# Design review of a minibinder for a TrmB family transcriptional regulator

The target was a TrmB family transcriptional regulator from Halalkalicoccus, possibly a single domain of it.

Target sequence: MSQATLTQEAAATTPTTAAIDSLLAELDSSNAKLVYLYLATVEEASIDDLQTALEIQQLTLFPTLRTLEDEDLIERNGETITVAA

Starting binder: SNILKRAVRILAERIPEMSPEKALNALKIVKSIVEDDEDNSEYMIKIKAEIIREVDKIMNAIKAGQNPSKEELKAALEYLKDFVIQQEEEASN

The two are predicted to dock like this:
Amino acid sequence: MSQATLTQEAAATTPTTAAIDSLLAELDSSNAKLVYLYLATVEEASIDDLQTALEIQQLTLFPTLRTLEDEDLIERNGETITVAA
Amino acid sequence: SNILKRAVRILAERIPEMSPEKALNALKIVKSIVEDDEDNSEYMIKIKAEIIREVDKIMNAIKAGQNPSKEELKAALEYLKDFVIQQEEEASN
């Protein structure tokens, strides 16, 4: 039915090096870079996973995730958070 | 806690199991975190220099197609993690 869905699955799993360079130039927050680092090393994570792994409080984490979403760097798939293509 | 210590911990735990492309991206991110850090105390300068040295060595090997083994990556990054901890402990006393 949807052929567009089939074409995105392999290319979307790892950001290109050029995409990383652009991301780093635009992120001002070390917390945003740290959260993105963790997400880039796992396939998926929940809010609880991020808090535990990074030792970061929700008060800091939620604005950080919002920044990353606003930049199209992460996405939600149900209750999981992943790195965007 | 020190954000650089957290970043090195993620590298040590995750890098050995990553593809070269993912590893290169993760190393670039950590390098950027180090470069942005504004703490220029004597112990932090030592920490930053050692992180950059080890990260650049691994990145250069990957870019040259000389992908380090899991064991080599683990050893280098555990050394780096221990170095950061030691420097912070010495600075606290």

All structures and binding outcomes here are computed predictions, and none has experimental support.

Round 1. With Ile29Leu, the binder was predicted to grip the target less well than the starting design, which remained the reference. In the binder's second helix, Ile29 had lain against target Ile20, Leu24, Lys33, Tyr36 and Leu37. Leucine no longer reached Ile20 or Lys33. The two side chains are equally large and hydrophobic, so this patch probably suited the branching of isoleucine.

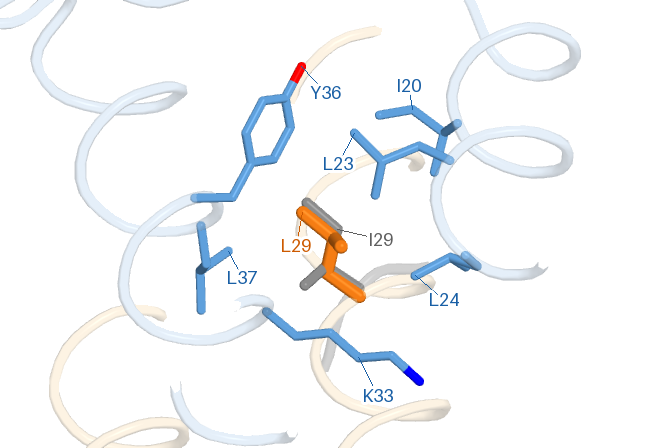
Ile29Leu among target Ile20, Leu24, Lys33, Tyr36 and Leu37, with the old side chain gray, the new one orange and target residues blue. In every panel, a dashed line is a polar contact in that particular model; the description keeps to bonds found in a majority of the models.

Round 2. One would expect the Ala7Trp variant to bind much more weakly than the reference. Ala7, in the first helix, had only grazed target Leu34 and Leu37. Tryptophan pressed against both, but binder Ile3 and Arg6 lost Leu34, and binder Ile10 lost Leu37. The large ring appeared to prop its neighbours away from the surface.

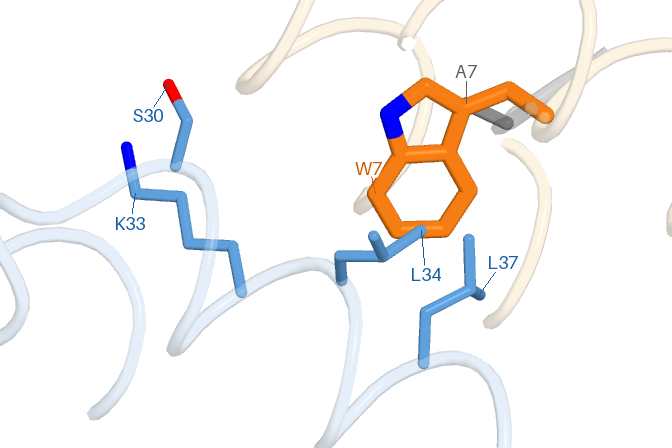
Ala7Trp beside target Leu34 and Leu37.

Round 3. Introduced into the reference, Ile10Lys produced a large loss in predicted binding. Ile10, also in the first helix, had rested on target Leu37 and Tyr38. Lysine kept Tyr38 and reached target Ala53 but left Leu37, while binder Arg6 came off target Leu34. A charged, flexible chain was probably a poor cover for this hydrophobic surface.

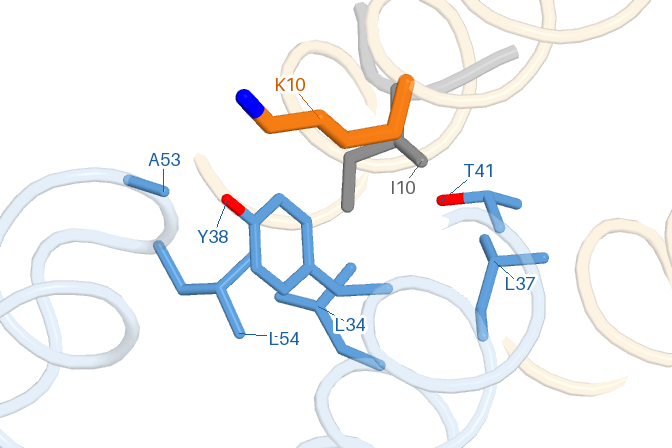
Ile10Lys near target Leu37, Tyr38 and Ala53.

Round 4. With Arg14His, the binder gripped the target better in the model, and this variant became the reference. Both side chains touched target Thr41 from the end of the first helix. The new contacts came from binder Lys22, which now lay against Thr41 and hydrogen-bonded to its backbone. The shorter histidine may have made room for that approach.

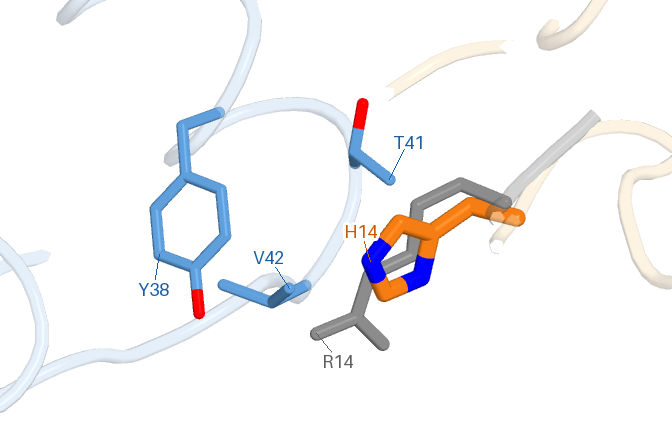
Arg14His with target Tyr38, Thr41 and Val42.

Round 5. The Ile33Trp variant was expected to bind far more weakly than the reference. Binder Ile33, in the second helix, had sat against target Lys33 and Leu34. Tryptophan traded Leu34 for target Leu37, and binder Arg6 lost its salt bridge, backbone hydrogen bond and packing with target Glu55. The extra bulk seemed to shift how the binder was seated.

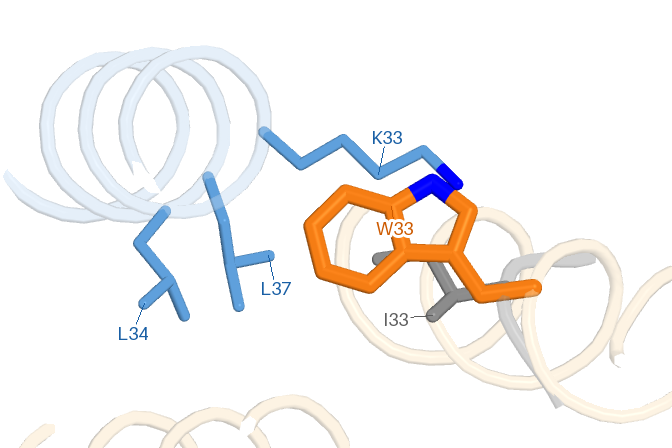
Ile33Trp near target Lys33, Leu34 and Leu37, with the old binder overlaid on the new pose.

Round 6. Ile10Val produced no net change in predicted binding and was not retained. In this reference Ile10 touched target Thr41 as well as Leu37 and Tyr38, and the shorter valine gave up only Thr41. Binder Ile3 gained target Asn31, while binder Arg6 lost its salt bridge to target Glu55. Unlike lysine, valine kept hydrophobic cover on Leu37, which likely explained its tolerance.

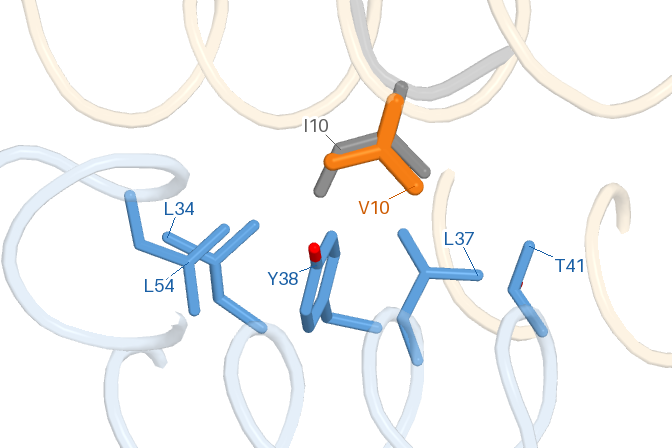
Ile10Val with target Leu37, Tyr38 and Thr41.

Round 7. With Ser32Pro, the modelled grip was much worse. Ser32, in the second helix, had touched target Leu24 and hydrogen-bonded to target Lys33. Proline merely rested against Lys33. Binder Lys22 also let go of target Thr41, and binder Lys28 of target Ile20. Proline lacks both the hydroxyl and a backbone amide hydrogen, so it may have distorted the helix as well as removing a bond.

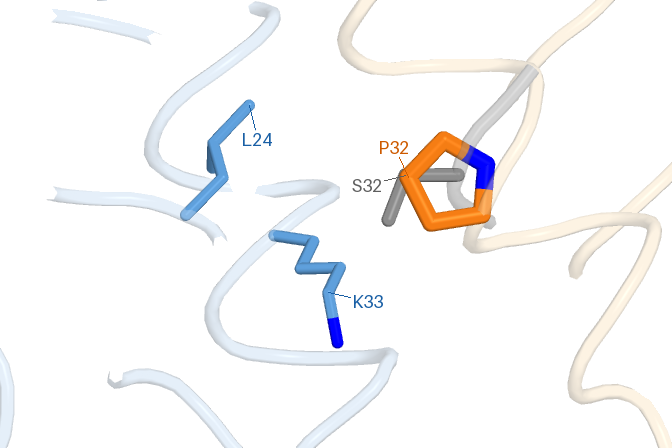
Ser32Pro beside target Leu24 and Lys33.

Round 8. One would expect the Asp37Gln variant to bind more tightly, and it became the reference, with Arg14His carried forward. Asp37, in the loop after the second helix, had made no lasting contact. Glutamine hydrogen-bonded to target Ser30, as binder Asp36 now did too, although binder Lys28 lost target Thr17. The longer, neutral amide plausibly reached a partner that aspartate could not.

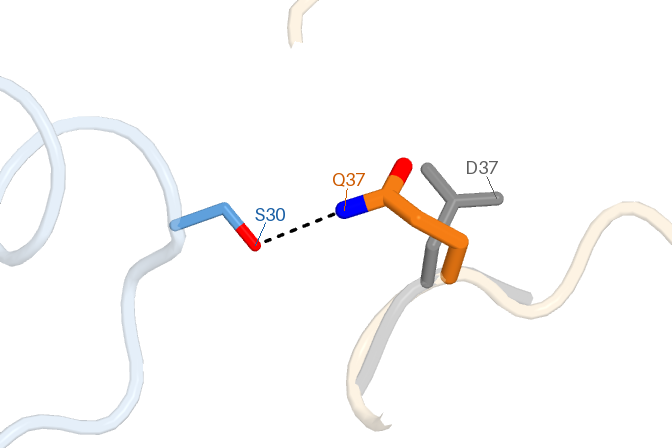
Asp37Gln next to target Ser30.

Round 9. Introduced into the new reference, Ser32Trp caused a large predicted loss of binding. Tryptophan spread across target Asp21, Leu24, Ala25 and Lys33 but lacked serine's hydrogen bond to Lys33. Binder Asn25 lost target Pro15 and Ile20, and binder Lys28 also lost Ile20. Together with proline, this suggested that the site needed a small, hydrogen-bonding side chain more than added surface.

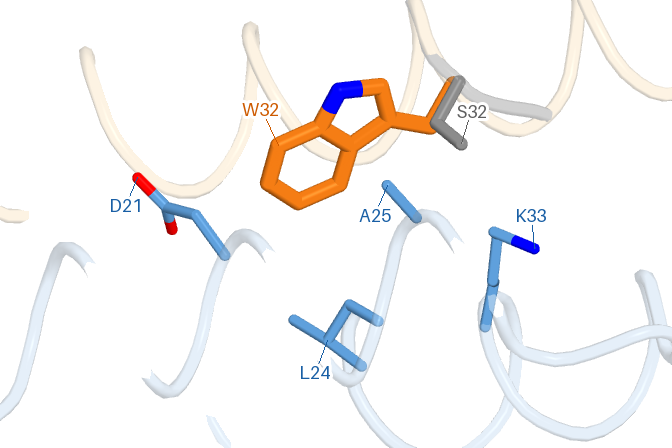
Ser32Trp with target Asp21, Leu24, Ala25 and Lys33.

Round 10. With Arg9Phe, the predicted grip was about the same, and the reference stood. From the first helix, Arg9 had formed a salt bridge with target Glu55 and a hydrogen bond to the backbone of target Ala53. Phenylalanine made no persistent contact. These polar links apparently contributed little, perhaps because water competed for them.

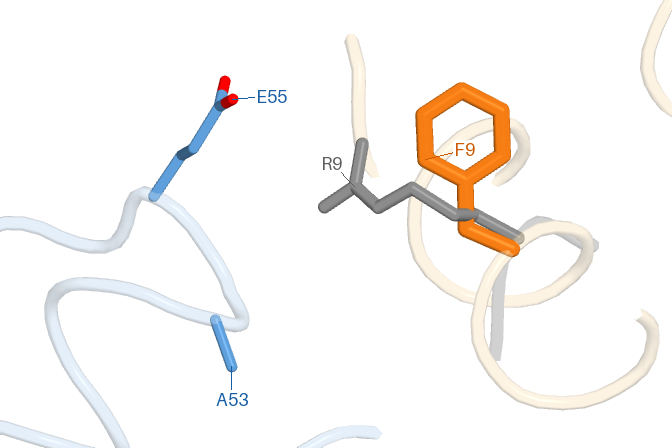
Arg9Phe near target Ala53 and Glu55.

Round 11. The Asp36Gln variant was expected to bind more weakly. At the end of the second helix, Asp36 had hydrogen-bonded to target Ser30 and formed a salt bridge with target Lys33. Glutamine instead touched and hydrogen-bonded to Lys33 and the backbone of target Asp28. Binder Asn25 lost target Pro15, and binder Lys28 lost target Ile20 and Asp21. Neutral bonds seemed an inadequate substitute for the charge pair.

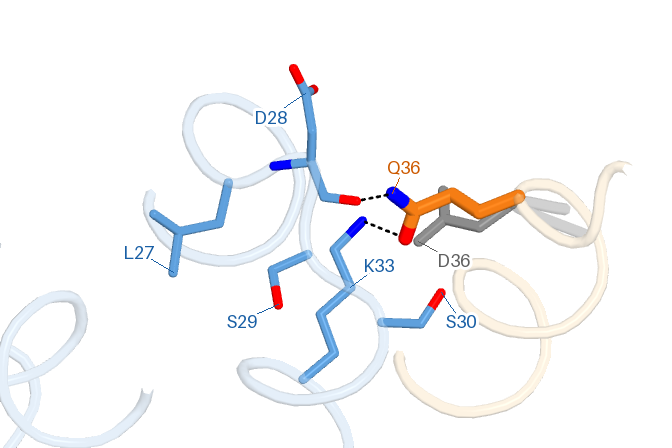
Asp36Gln among target Asp28, Ser30 and Lys33.

Round 12. Ala26Phe produced a large loss in computed binding. Ala26, in the second helix, had just brushed target Leu37, whereas phenylalanine lay against target Leu37, Ala40 and Thr41. However, binder Lys22 and Asn25 lost their hydrogen bonds to the backbones of target Thr41 and Pro15, and binder Lys28 left target Ile20. As at binder position 7, a ring in place of alanine probably acted as a wedge.

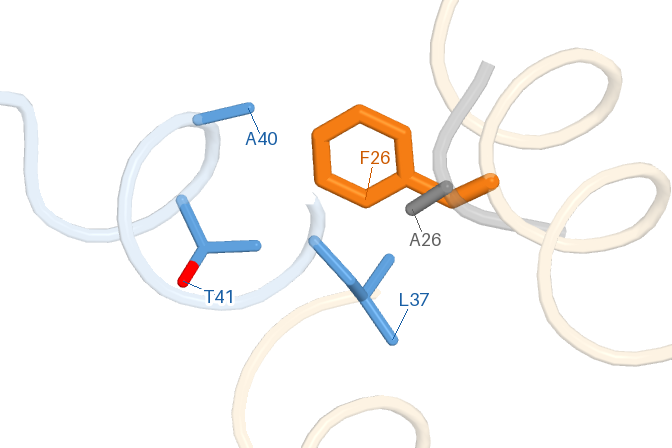
Ala26Phe with target Leu37, Ala40 and Thr41.

Round 13. With Asp36Asn, the binder was predicted to hold the target less well. Asparagine hydrogen-bonded to the backbone of target Asp28 but kept neither of aspartate's links to target Ser30 and Lys33, and binder Lys28 lost target Leu24. Since asparagine is nearly the same size as aspartate, this strengthened the inference that the negative charge mattered.

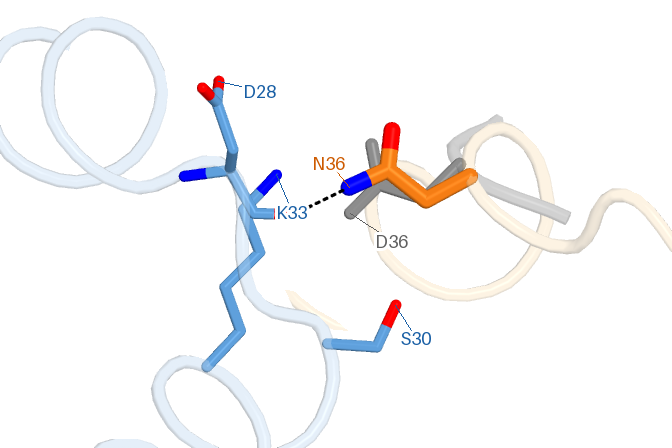
Asp36Asn near target Asp28, Ser30 and Lys33.

Round 14. One would expect the Asn25Asp variant to bind more weakly than the reference. Asn25, in the second helix, had touched target Ile20 and hydrogen-bonded to the backbone of target Pro15. Aspartate kept only Ile20, probably because it cannot donate a hydrogen bond to a carbonyl. Binder Arg9 and Lys22 also lost their bonds to the backbones of target Ala53 and Thr41.

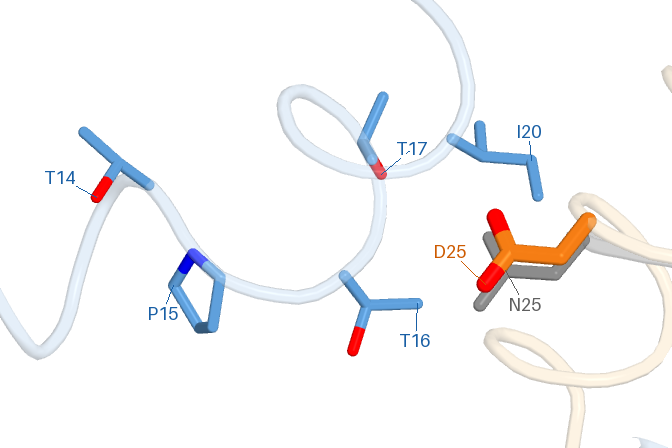
Asn25Asp beside target Pro15 and Ile20.

Round 15. Introduced into the reference, Asn25Lys lowered predicted binding. Lysine stayed on target Ile20 and added packing and a hydrogen bond with target Tyr36, but it too missed target Pro15. In both position 25 variants, binder Lys28 lost target Leu24. Being a donor was apparently not enough without the short reach of asparagine.

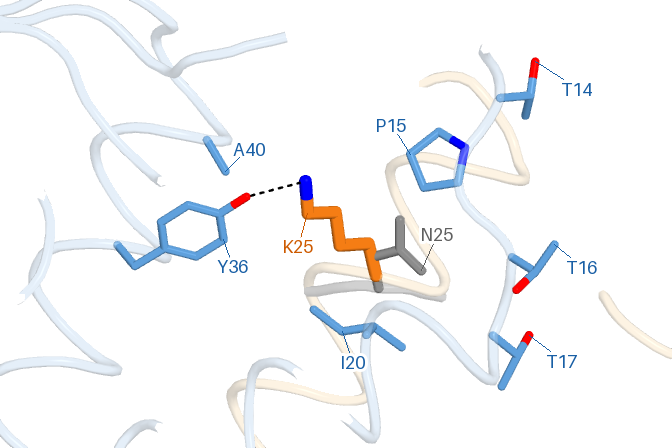
Asn25Lys with target Pro15, Ile20 and Tyr36.

Round 16. With Glu21Arg, the modelled grip was essentially unchanged, and the replacement was not kept. Glu21, early in the second helix, had only skimmed target Thr14, while arginine settled against it. Neither that closer contact with a target loop nor the reversal of charge seemed to count for much.

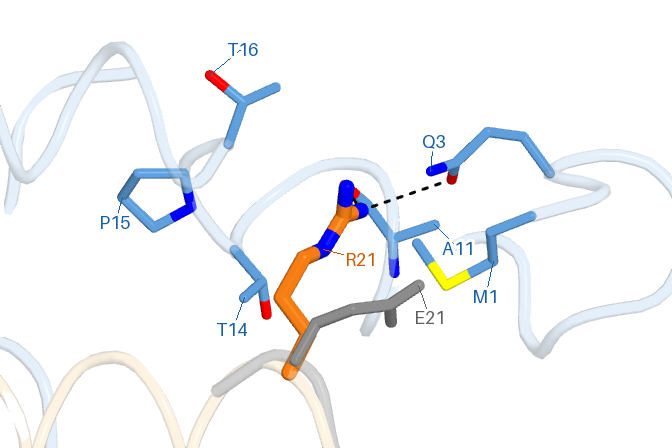
Glu21Arg near target Thr14, Pro15 and Thr16.

Round 17. The Glu54Gln variant was expected to bind about as tightly as the reference, which was retained. This position lay in the binder's third helix, and neither side chain made steady contact with the target. Removing a charge away from the interface presumably had little to affect.

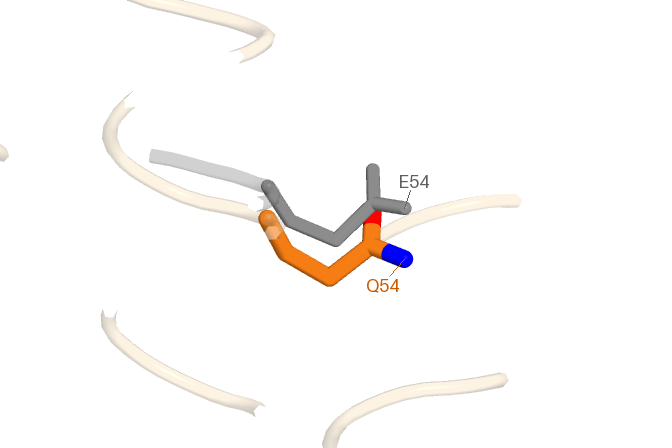
Glu54Gln, with no target residue close enough to be drawn.

Round 18. Ala7Arg produced a large loss in predicted binding. Alanine had sat just within reach of target Leu34 and Leu37. The arginine variant could not be placed reliably on the target, so its contacts offered no explanation. Taken with tryptophan, the result suggested too little room here for a large side chain, charged or not.

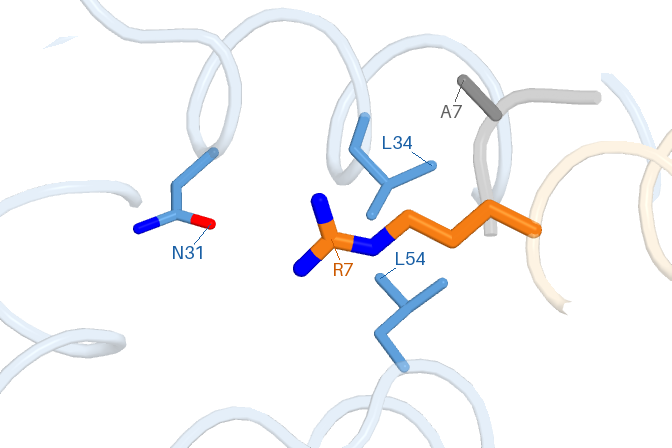
Ala7Arg near target Asn31, Leu34 and Leu54.

Round 19. With Ile10Val, now made on the reference containing Gln37, the predicted grip was again about the same, and isoleucine stayed. Valine once more kept target Leu37 and Tyr38 and gave up Thr41, while binder Ile3 gained target Asn31. The contact between position 10 and Thr41 thus appeared dispensable in both backgrounds.

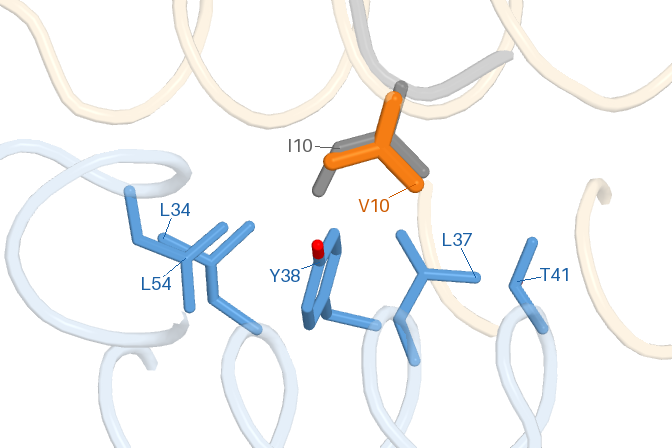
Ile10Val beside target Leu34, Leu37, Tyr38 and Thr41.

The best design was Arg14His/Asp37Gln. It was predicted to bind far better than the starting design, and its interface was modelled with confidence.

Final binder: SNILKRAVRILAEHIPEMSPEKALNALKIVKSIVEDQEDNSEYMIKIKAEIIREVDKIMNAIKAGQNPSKEELKAALEYLKDFVIQQEEEASN

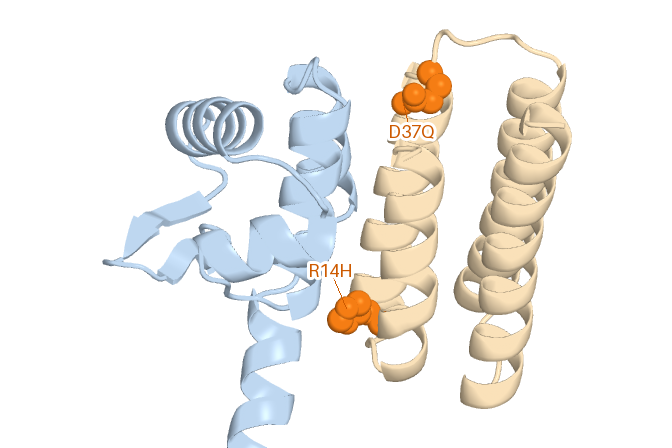
The whole final complex, with the target pale blue, the binder pale orange and the replaced side chains His14 and Gln37 as orange spheres.

For this target, the predictions favored a close-fitting hydrophobic centre carried by the binder's first two helices. They favored isoleucine at binder position 29, over target Ile20, Leu24, Tyr36 and Leu37, and at position 33, over target Lys33 and Leu34. Position 10 accepted either isoleucine or valine against target Leu37 and Tyr38. Alanine was preferred at binder positions 7 and 26, where there seemed to be little spare room.

Around that centre, the predictions favored precisely sized polar groups on the binder: Asn25 for the backbone of target Pro15, Ser32 and negatively charged Asp36 for target Lys33, and Gln37 for target Ser30. His14 was preferred to arginine beside target Thr41, possibly because it let binder Lys22 approach. Binder positions 9, 21 and 54 each tolerated the replacement tried there.

The predictions argued against bulky side chains at binder positions 7, 26, 32 and 33, lysine at 10, proline at 32 and loss of the charge at 36. Large aromatic rings made contacts of their own in the centre, but each time they cost contacts elsewhere and sharply weakened predicted binding.